# A Nanobody on a Helical Face: Reading the Interface Residue by Residue

Let's begin with one glutamate. It sits on a helix of the target, S23 ribosomal protein from Bacteria, and the binder's third loop holds it through a tyrosine. Around it lie greasy side chains, a serine and, further along, a pair of arginines. Everything that follows, structures and outcomes alike, is computed by a prediction model; no assay has measured any of it.

The target, S23 ribosomal protein: MDLATECYRATSGFPASETYGLTSQIRRSASSIPANIAEGHGRKLTGPFVQFLRIAQGSLKELETHLMLASRLSFLEENRLQDLLQAAEEIGKMIRSMIRRLQEKSA

The starting nanobody: QVQLVESGGGLVQTGDSLRLSCAASGRGPVIIAMGWFRQAPGKERELVAAIIVIIGLPYYADFAKGRFTISRDNAKNMLYLRMSSLKPEDTAVYYCAATTKYSEKLDPETFQYWGQGTQVTVSS

A model of the two together, with the target as the first chain:
């Protein structure tokens, strides 16, 4: 789970006051993405799989929002933000492609 | 940035098995997919197998299905290719590759980071 790992690394320098704030929220959102994709894939049915992929999309958007906030508060460097947002965009492309193919298959 | 180092190649006989390893290291961009490609003399580099990192979903070229297995050790950041029932046609340089960009095609052009390759030679 390379995106989640990088998010854990990026938040390691956040202020201790954020341990249960942005640090926790970013790490939770980042780990939810692969967890929901894996849960949906394990169900083997198109409907449930698409449902878990939609949940992963929500977690991805939540992660992006918290990363941008962390950057606005100067907890996260701009170059680091751009790297993480680029990775999130590529994962978003993958999820959209998976949903599209699953829906075409069942249509 | 990302460094890929292959190992495990060598000379084997038809019917043998061989396991290739690839160590991924370095700090850098998030990797979306990893794979094995091969290039025989005078031929284009072709996909053998790939894995989508976030979920561990494998993809295989037709010639590899049933004979080759790709796997990844997330904790060690290692990529493996177990090759069985090897044939002289499998003789090639095998490359470990990685990409930060998602594409539905798994062509060599979509992969950004490459190892130096490891030679696999299958004698008849």
């Amino acid at each position: 789970m390379d995106l989640a790992t990088e998010c854990y690394r990026a938040t390691s320098g956040f202020p201790a006051s954020e341990t249960y704030g942005l640090t926790s929220q970013i790490r939770r959102s980042a780990s939810s993405i692969p967890a929901n994709i894996a849960e949906g894939h394990g169900r083997k049915l198109t409907g449930p799989f698409v449902q878990f992929l939609r949940i992963a999309q929500g977690s991805l958007k939540e992660l992006e929002t918290h990363l941008m906030l962390a950057s606005r508060l100067s907890f996260l460097e701009e170059n680091r933000l751009q790297d993480l947002l680029q990775a999130a965009e590529e994962i978003g492309k993958m999820i959209r492609s998976m949903i599209r193919r699953l829906q075409e298959k069942s249509a | 940035q990302v460094q890929l180092v292959e190992s495990g190649g060598g000379l084997v006989q038809t019917g043998d098995s061989l396991r290739l390893s690839c160590a991924a290291s370095g700090r850098g961009p998030v990797i979306i997919a990893m794979g094995w490609f091969r290039q025989a003399p005078g031929k284009e580099r072709e996909l053998v197998a790939a894995i989508i990192v976030i979920i561990g979903l494998p993809y295989y070229a037709d010639f590899a299905k049933g004979r080759f297995t790709i796997s990844r050790d997330n904790a060690k950041n290692m990529l493996y290719l177990r090759m069985s029932s090897l044939k002289p046609e499998d003789t090639a340089v095998y490359y470990c590759a990685a990409t930060t960009k998602y594409s539905e095609k798994l062509d060599p052009e979509t992969f950004q980071y490459w190892g130096q390759g490891t030679q696999v030679t299958v004698s008849s």

Numbering simply counts along each chain as shown, not by an antibody scheme.

That glutamate is the target's Glu90. In the starting design, binder Tyr102 hydrogen-bonds to it through its backbone, while its side chain reaches target Ser97 and lies against Lys93 and Met94. Nearby, binder Glu104 forms salt bridges with target Arg100 and Arg101. The second loop brings Ile54 to Pro34, Ile91 and Met94, and Ile55 to Ile37. The first loop sets Val30 against Asp2, Leu3, Glu6 and Ala87. This design is our first incumbent.

## The first loop and the target's amino terminus

The first variant carries G28N/I32V, both in the binder's first loop. It underperforms the incumbent in silico, so the starting design stays. Gly28 has no steady partner before the change, and Asn28 only grazes target Asp83. Ile32 rests against Glu90; Val32 keeps just a light touch there. The smaller valine plausibly gives up useful contact, though the two mutations are not separated.

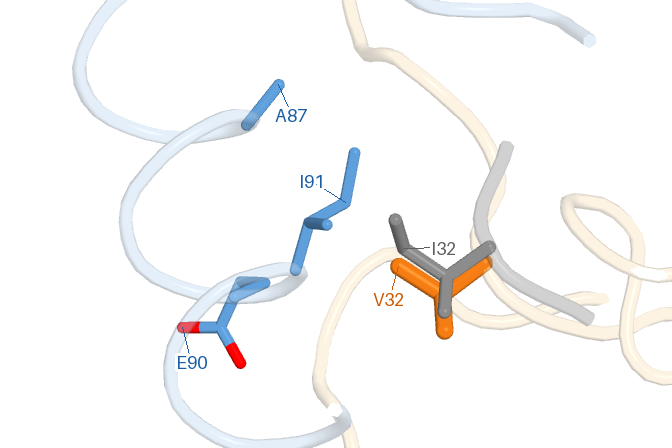
I32V in close-up, with the old side chain in gray, the new one in orange, and target residues Ala87, Glu90 and Ile91 in blue. Only one of the repeated predictions is pictured each time, with dashes for its possible hydrogen bonds; only those that persist from model to model count as bonds in the text.

Next comes P29T/T100K, one mutation in the first loop and one in the third. Predicted affinity increases, and this variant becomes the incumbent. The new side chains do little visible work: Thr29 lightly meets target Met1 and Glu6, and Lys100 stays at the edge of Glu90, as Thr100 did. The clearer change is next door, where the backbone of Gly28 now hydrogen-bonds to target Glu6 and Arg80. Those bonds may contribute, but which mutation brings them is unknown.

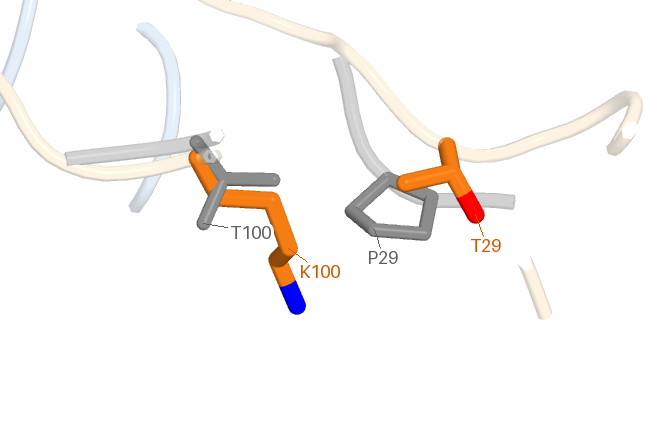
P29T and T100K in close-up, with no target residue close enough to be drawn.

On that new incumbent, G26K/I52V is predicted to impair binding badly, and it is not carried forward. Yet Lys26 gains a salt bridge with target Asp2, where Gly26 merely brushed Met1. Val52 keeps the slight contact with Met94 that Ile52 had. Elsewhere, Gly28 loses its bond to Glu6, Ile31 loses a backbone-to-backbone bond with Met1, and Ile32 leaves Ile91. One new charge pair apparently doesn't repay those losses.

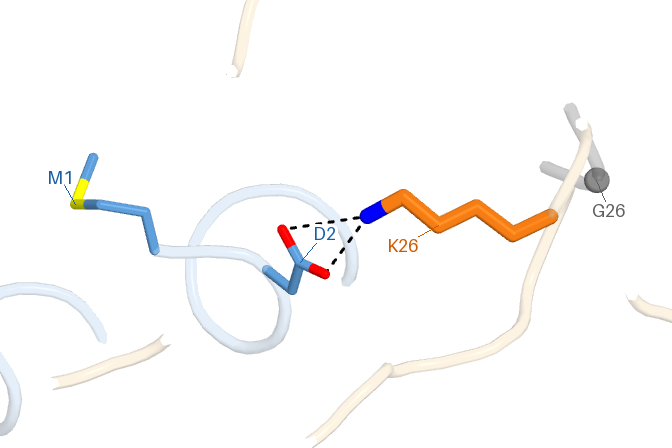
G26K in close-up, with target residues Met1 and Asp2.

## The arginine pair and the second loop

Now G26V/E104V, which reaches the other end of the interface. Predicted binding is weaker, and the incumbent holds. Val26 still only skims Met1, and the Gly28 bond to Glu6 disappears again. At position 104, glutamate's hydrogen bond to Ser97 and its salt bridges with Arg100 and Arg101 all go, leaving valine a faint contact with Ser97. A neutral, greasy side chain cannot answer two positive charges, which probably counts against this variant.

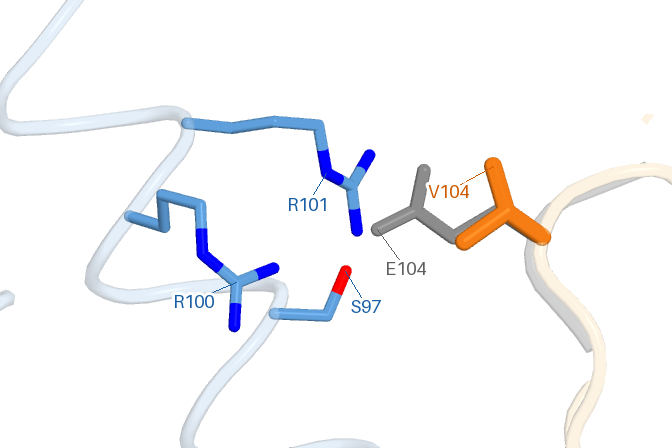
E104V in close-up, with target residues Ser97, Arg100 and Arg101.

What happens when two positions both receive tryptophan, as in G26W/I55W? The result is predicted to be strongly damaging, and the incumbent remains. Trp26 finds no steady partner on the target. Trp55 keeps Ile37 and adds Met98, so the second loop actually gains a contact. Gly28 again loses Glu6. The bulk of two large aromatic rings may disturb the fit, but the contacts don't show which one matters more.

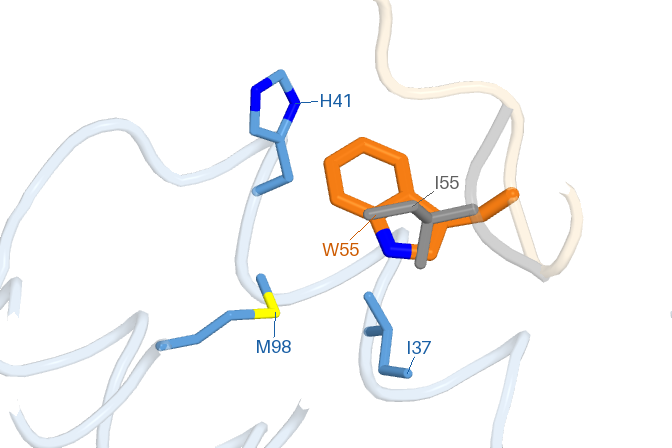
I55W in close-up, with target residues Ile37, His41 and Met98.

G26K returns, this time as G26K/T29S. It too falls far below the incumbent in silico and is set aside. Lys26 makes its salt bridge with Asp2 once more, and framework Arg72 of the binder adds another to the same residue. Ser29 loses the light touches of Thr29 on Met1 and Glu6. The Gly28, Ile31 and Ile32 contacts lost in the earlier Lys26 variant vanish here as well. Extra charge pairing at Asp2 seems a poor exchange for them.

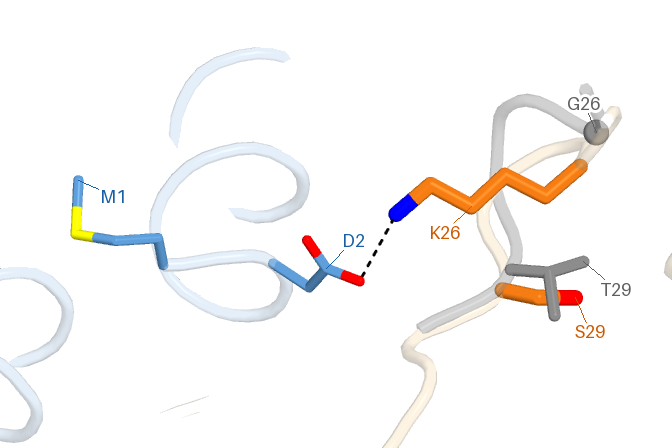
G26K and T29S in close-up, with target residues Met1 and Asp2.

The I55P/E104H variant also underperforms, though by a smaller margin, and the incumbent stays. Pro55 holds Ile37 and even gains His41, while neighbouring Ile54 trades Ile91 for Ile37. His104 keeps only weak contact with Ser97 and Arg101, without the hydrogen bond or the salt bridges. Losing glutamate's full negative charge beside two arginines is a likely cost, but I55P shares the variant.

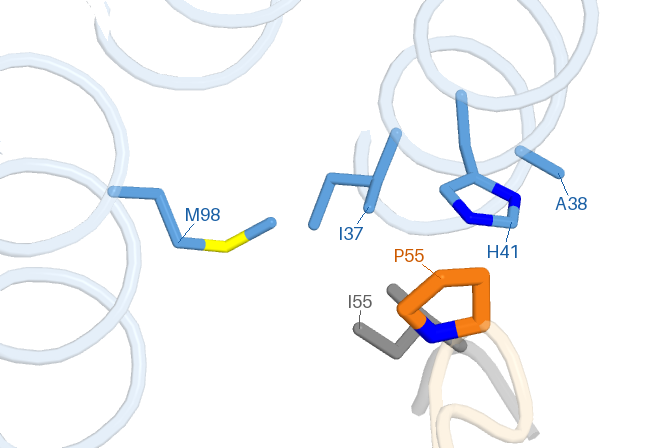
I55P in close-up, with target residues Ile37, Ala38, His41 and Met98.

G28D/E104T puts an acid in the first loop and removes one from the third. Predicted affinity decreases, and the incumbent is unchanged. Asp28 gains a salt bridge with target Arg80 but also brings its negative charge close to Glu6; its backbone bond to Glu6 survives, the one to Arg80 does not. Thr104 rests on Arg101 without glutamate's polar contacts. As with valine and histidine, the missing acid at 104 is a reasonable suspect.

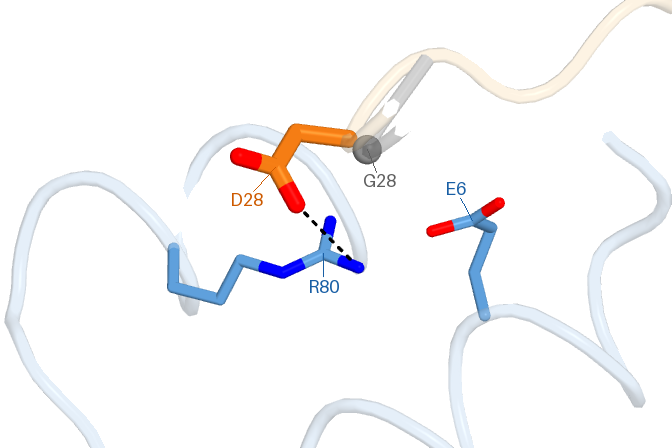
G28D in close-up, with target residues Glu6 and Arg80.

With R27N/E104D, position 104 stays acidic. The pair is predicted to be tolerated: it scores level with the incumbent, which is kept. Asn27 removes a positive charge that sat near target Arg9, and lightly touches Glu6 and Arg9. Asp104 retains the hydrogen bond to Ser97 and the salt bridge with Arg101, but not the one with Arg100. Keeping the negative charge may be enough to hold most of the value here.

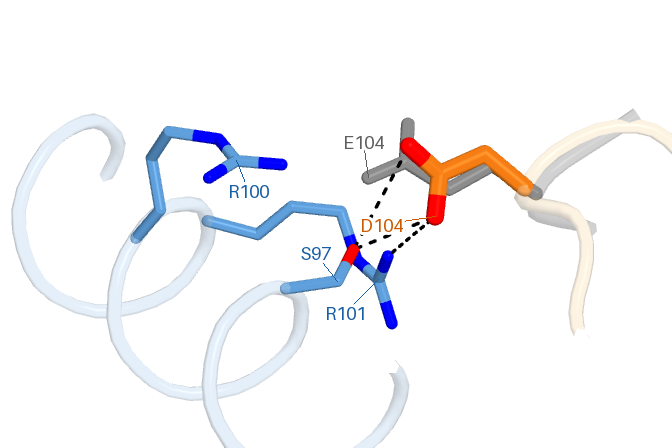
E104D in close-up, with target residues Ser97, Arg100 and Arg101.

## Around Glu90, Met1 and Met94

Back to the opening residue, with I31T/Y102F. Predicted binding is weaker, and the incumbent stands. Phe102 keeps the backbone bond to Glu90 and its contact with Lys93, Met94 and Ser97, but loses the hydrogen bond to Ser97; phenylalanine has no hydroxyl to make it. Thr31 swaps the backbone bond with Met1 for a hydrogen bond to Asp2, and Gly28 loses Glu6. Either mutation could be responsible.

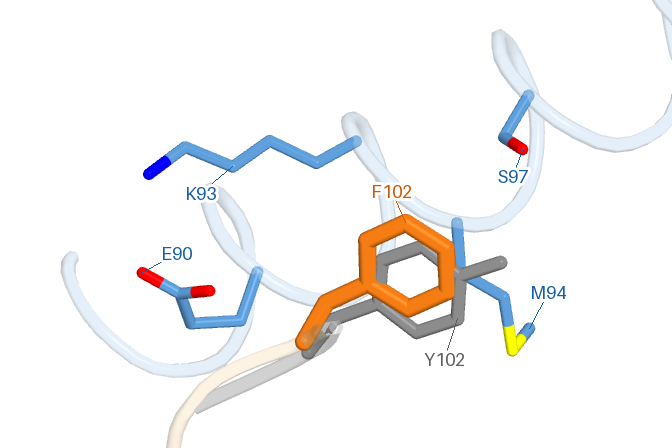
Y102F in close-up, with target residues Glu90, Lys93, Met94 and Ser97.

I31L/I52L exchanges one greasy side chain for another at two positions. This variant outperforms in silico and takes over as the incumbent. Leu31 keeps the backbone bond with Met1 and now also lies against that methionine. Leu52 settles onto Met94, which Ile52 only grazed, and Ile55 gains Ala38. Leucine's differently branched side chain seems to suit these nonpolar neighbours, although the pair isn't split.

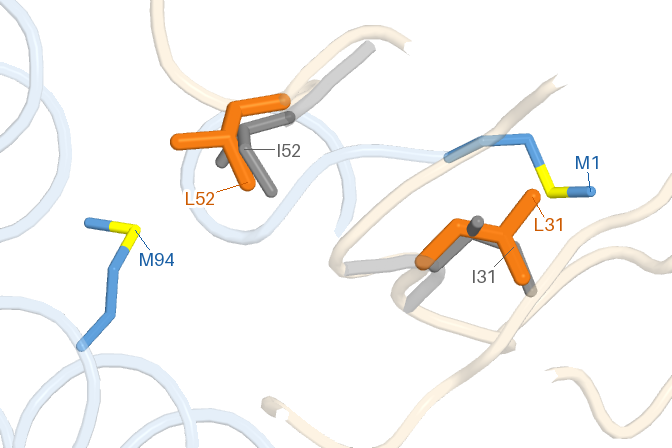
I31L and I52L in close-up, with target residues Met1 and Met94.

From there, I32M/I54V looks almost as conservative, yet it is predicted to be heavily damaging and goes no further. Met32 keeps Glu90 and Ile91 and adds Met94. Val54 keeps Met94 but loses Pro34 and Ile91, an understandable consequence of a shorter side chain. Leu31 also lets go of Met1, and Gly28 loses Arg80. The contacts gained elsewhere, including a hydrogen bond from Tyr102 to Arg101, don't offset this in the prediction.

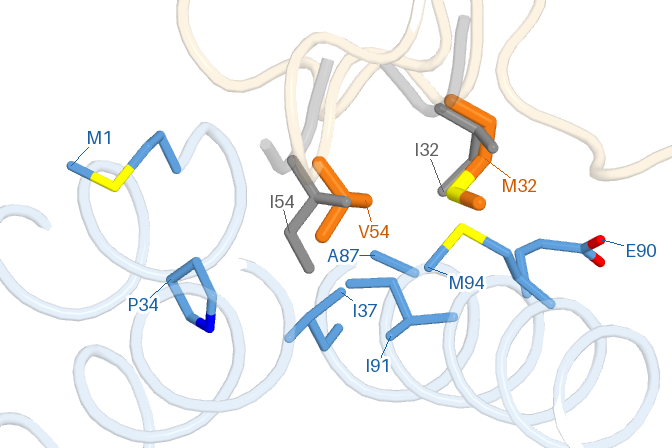
I54V and I32M in close-up, with target residues Met1, Pro34, Ile37, Ala87, Glu90, Ile91 and Met94.

## The outer third loop, and back to the helices

L106Y/T110N lies in a stretch of the third loop that makes no steady contact with the target, before or after. Even so, it is predicted to improve binding and becomes the incumbent. The one recorded gain is distant: binder Val53 now meets target Asp2. That hardly explains the result, so the cause stays open.

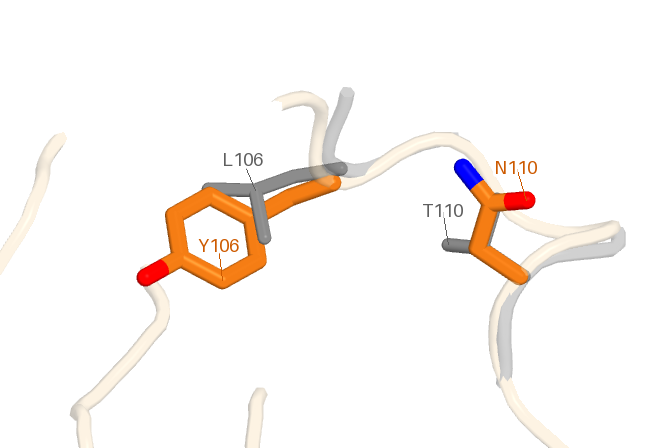
L106Y and T110N in close-up, with no target residue close enough to be drawn.

V30L/L31T returns to the first loop. It underperforms the incumbent, which is retained. Leu30 still touches Asp2, Glu6 and Ala87 but leaves Leu3. Thr31 loses both of Leu31's contacts with Met1, and Gly28 drops both its backbone bonds. Ile32 and Ile54 pick up new contacts in return. Threonine's smaller, more polar side chain may suit Met1 less well, but V30L is present too.

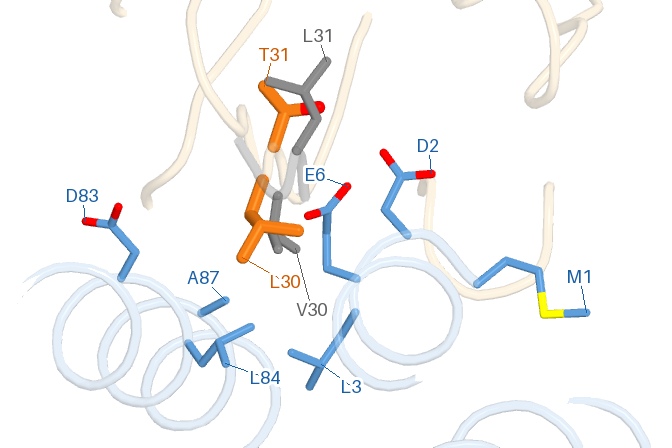
V30L and L31T in close-up, with target residues Met1, Asp2, Leu3, Glu6, Asp83, Leu84 and Ala87.

The same loop receives G28S/L31P, and predicted affinity drops sharply; the incumbent stays. Ser28 gives up the backbone bonds to Glu6 and Arg80 for a hydrogen bond to Asp83. Pro31 loses Met1 and only brushes Asp2, while Lys101 moves off Glu90. Proline's rigid ring could be unwelcome in this loop, though G28S may share the blame.

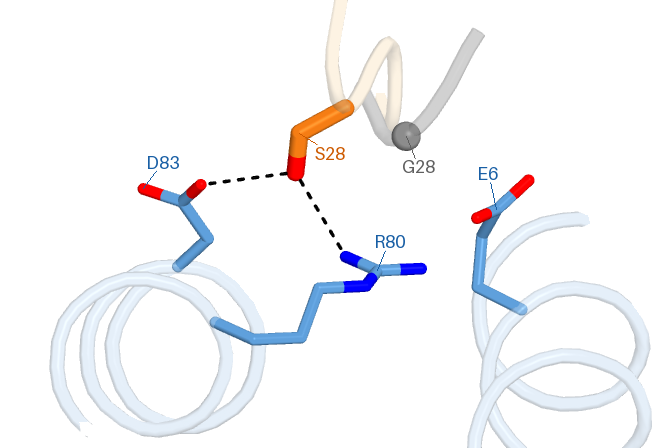
G28S in close-up, with target residues Glu6, Arg80 and Asp83.

I54P/G56D changes the second loop. It too is predicted to impair binding, and the incumbent is kept. Pro54 holds Met94 but, like Val54 before it, loses Pro34 and Ile91. Asp56 has no steady contact, as Gly56 had none. Ile55 drops Pro34 and Ala38 for Met98, and Val53 leaves Asp2. Reduced greasy contact at 54 is a plausible cause.

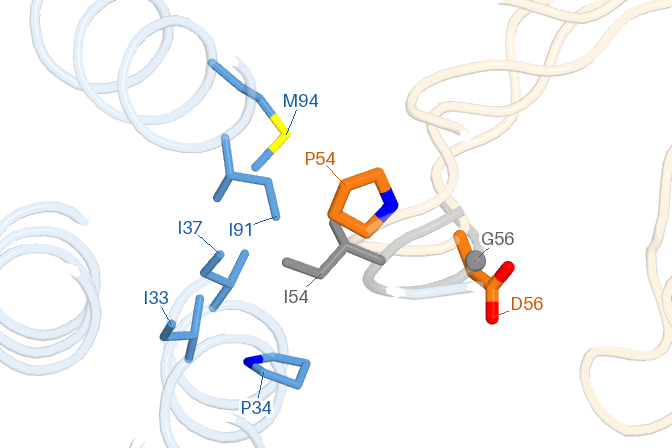
I54P and G56D in close-up, with target residues Ile33, Pro34, Ile37, Ile91 and Met94.

## The whole interface

The overall best is therefore the incumbent that L106Y/T110N established, carrying P29T, T100K, I31L, I52L, L106Y and T110N together. It outperforms the starting design in silico by a large margin.

The final nanobody: QVQLVESGGGLVQTGDSLRLSCAASGRGTVLIAMGWFRQAPGKERELVAAILVIIGLPYYADFAKGRFTISRDNAKNMLYLRMSSLKPEDTAVYYCAATKKYSEKYDPENFQYWGQGTQVTVSS

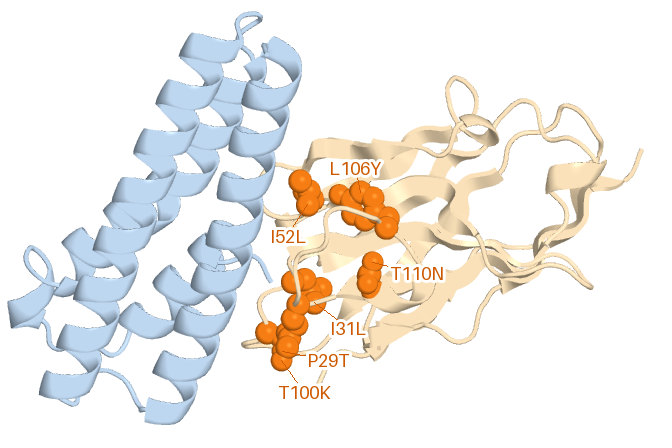
The whole final complex, with the target in pale blue, the binder in pale orange, and the side chains that differ from the start as orange spheres.

## What this target wants from a binder

The predictions favor an acid at binder position 104, facing Ser97, Arg100 and Arg101. Glutamate and aspartate both hold up there, while valine, histidine and threonine each appear in weaker variants. Every one of those has a partner mutation, so the lesson is consistent rather than proven.

At 102, they favor tyrosine: an aromatic ring for Lys93 and Met94, and a hydroxyl for Ser97. The single phenylalanine test is shared with I31T.

The second loop should present well-fitted greasy side chains to the helices. Isoleucine at 54 reaches Pro34, Ile91 and Met94, and both replacements tried lose the first two. Isoleucine at 55 looks safer than tryptophan or proline, and leucine at 52 gives Met94 a better neighbour.

In the first loop, leucine at 31 suits Met1, while threonine and proline there sit in weaker variants. Isoleucine at 32 is best left alone on present evidence, and so is valine at 30. Glycine looks preferable at 26 and 28: lysine, valine and tryptophan at 26, and asparagine, aspartate and serine at 28, all come with weaker predictions, always alongside another mutation.

The warning to take away is that a new salt bridge is no guarantee. Lys26 gains one with Asp2, and Asp28 one with Arg80, yet their variants lose ground. And residues away from the target still deserve attention, because L106Y/T110N is predicted to be advantageous without touching it.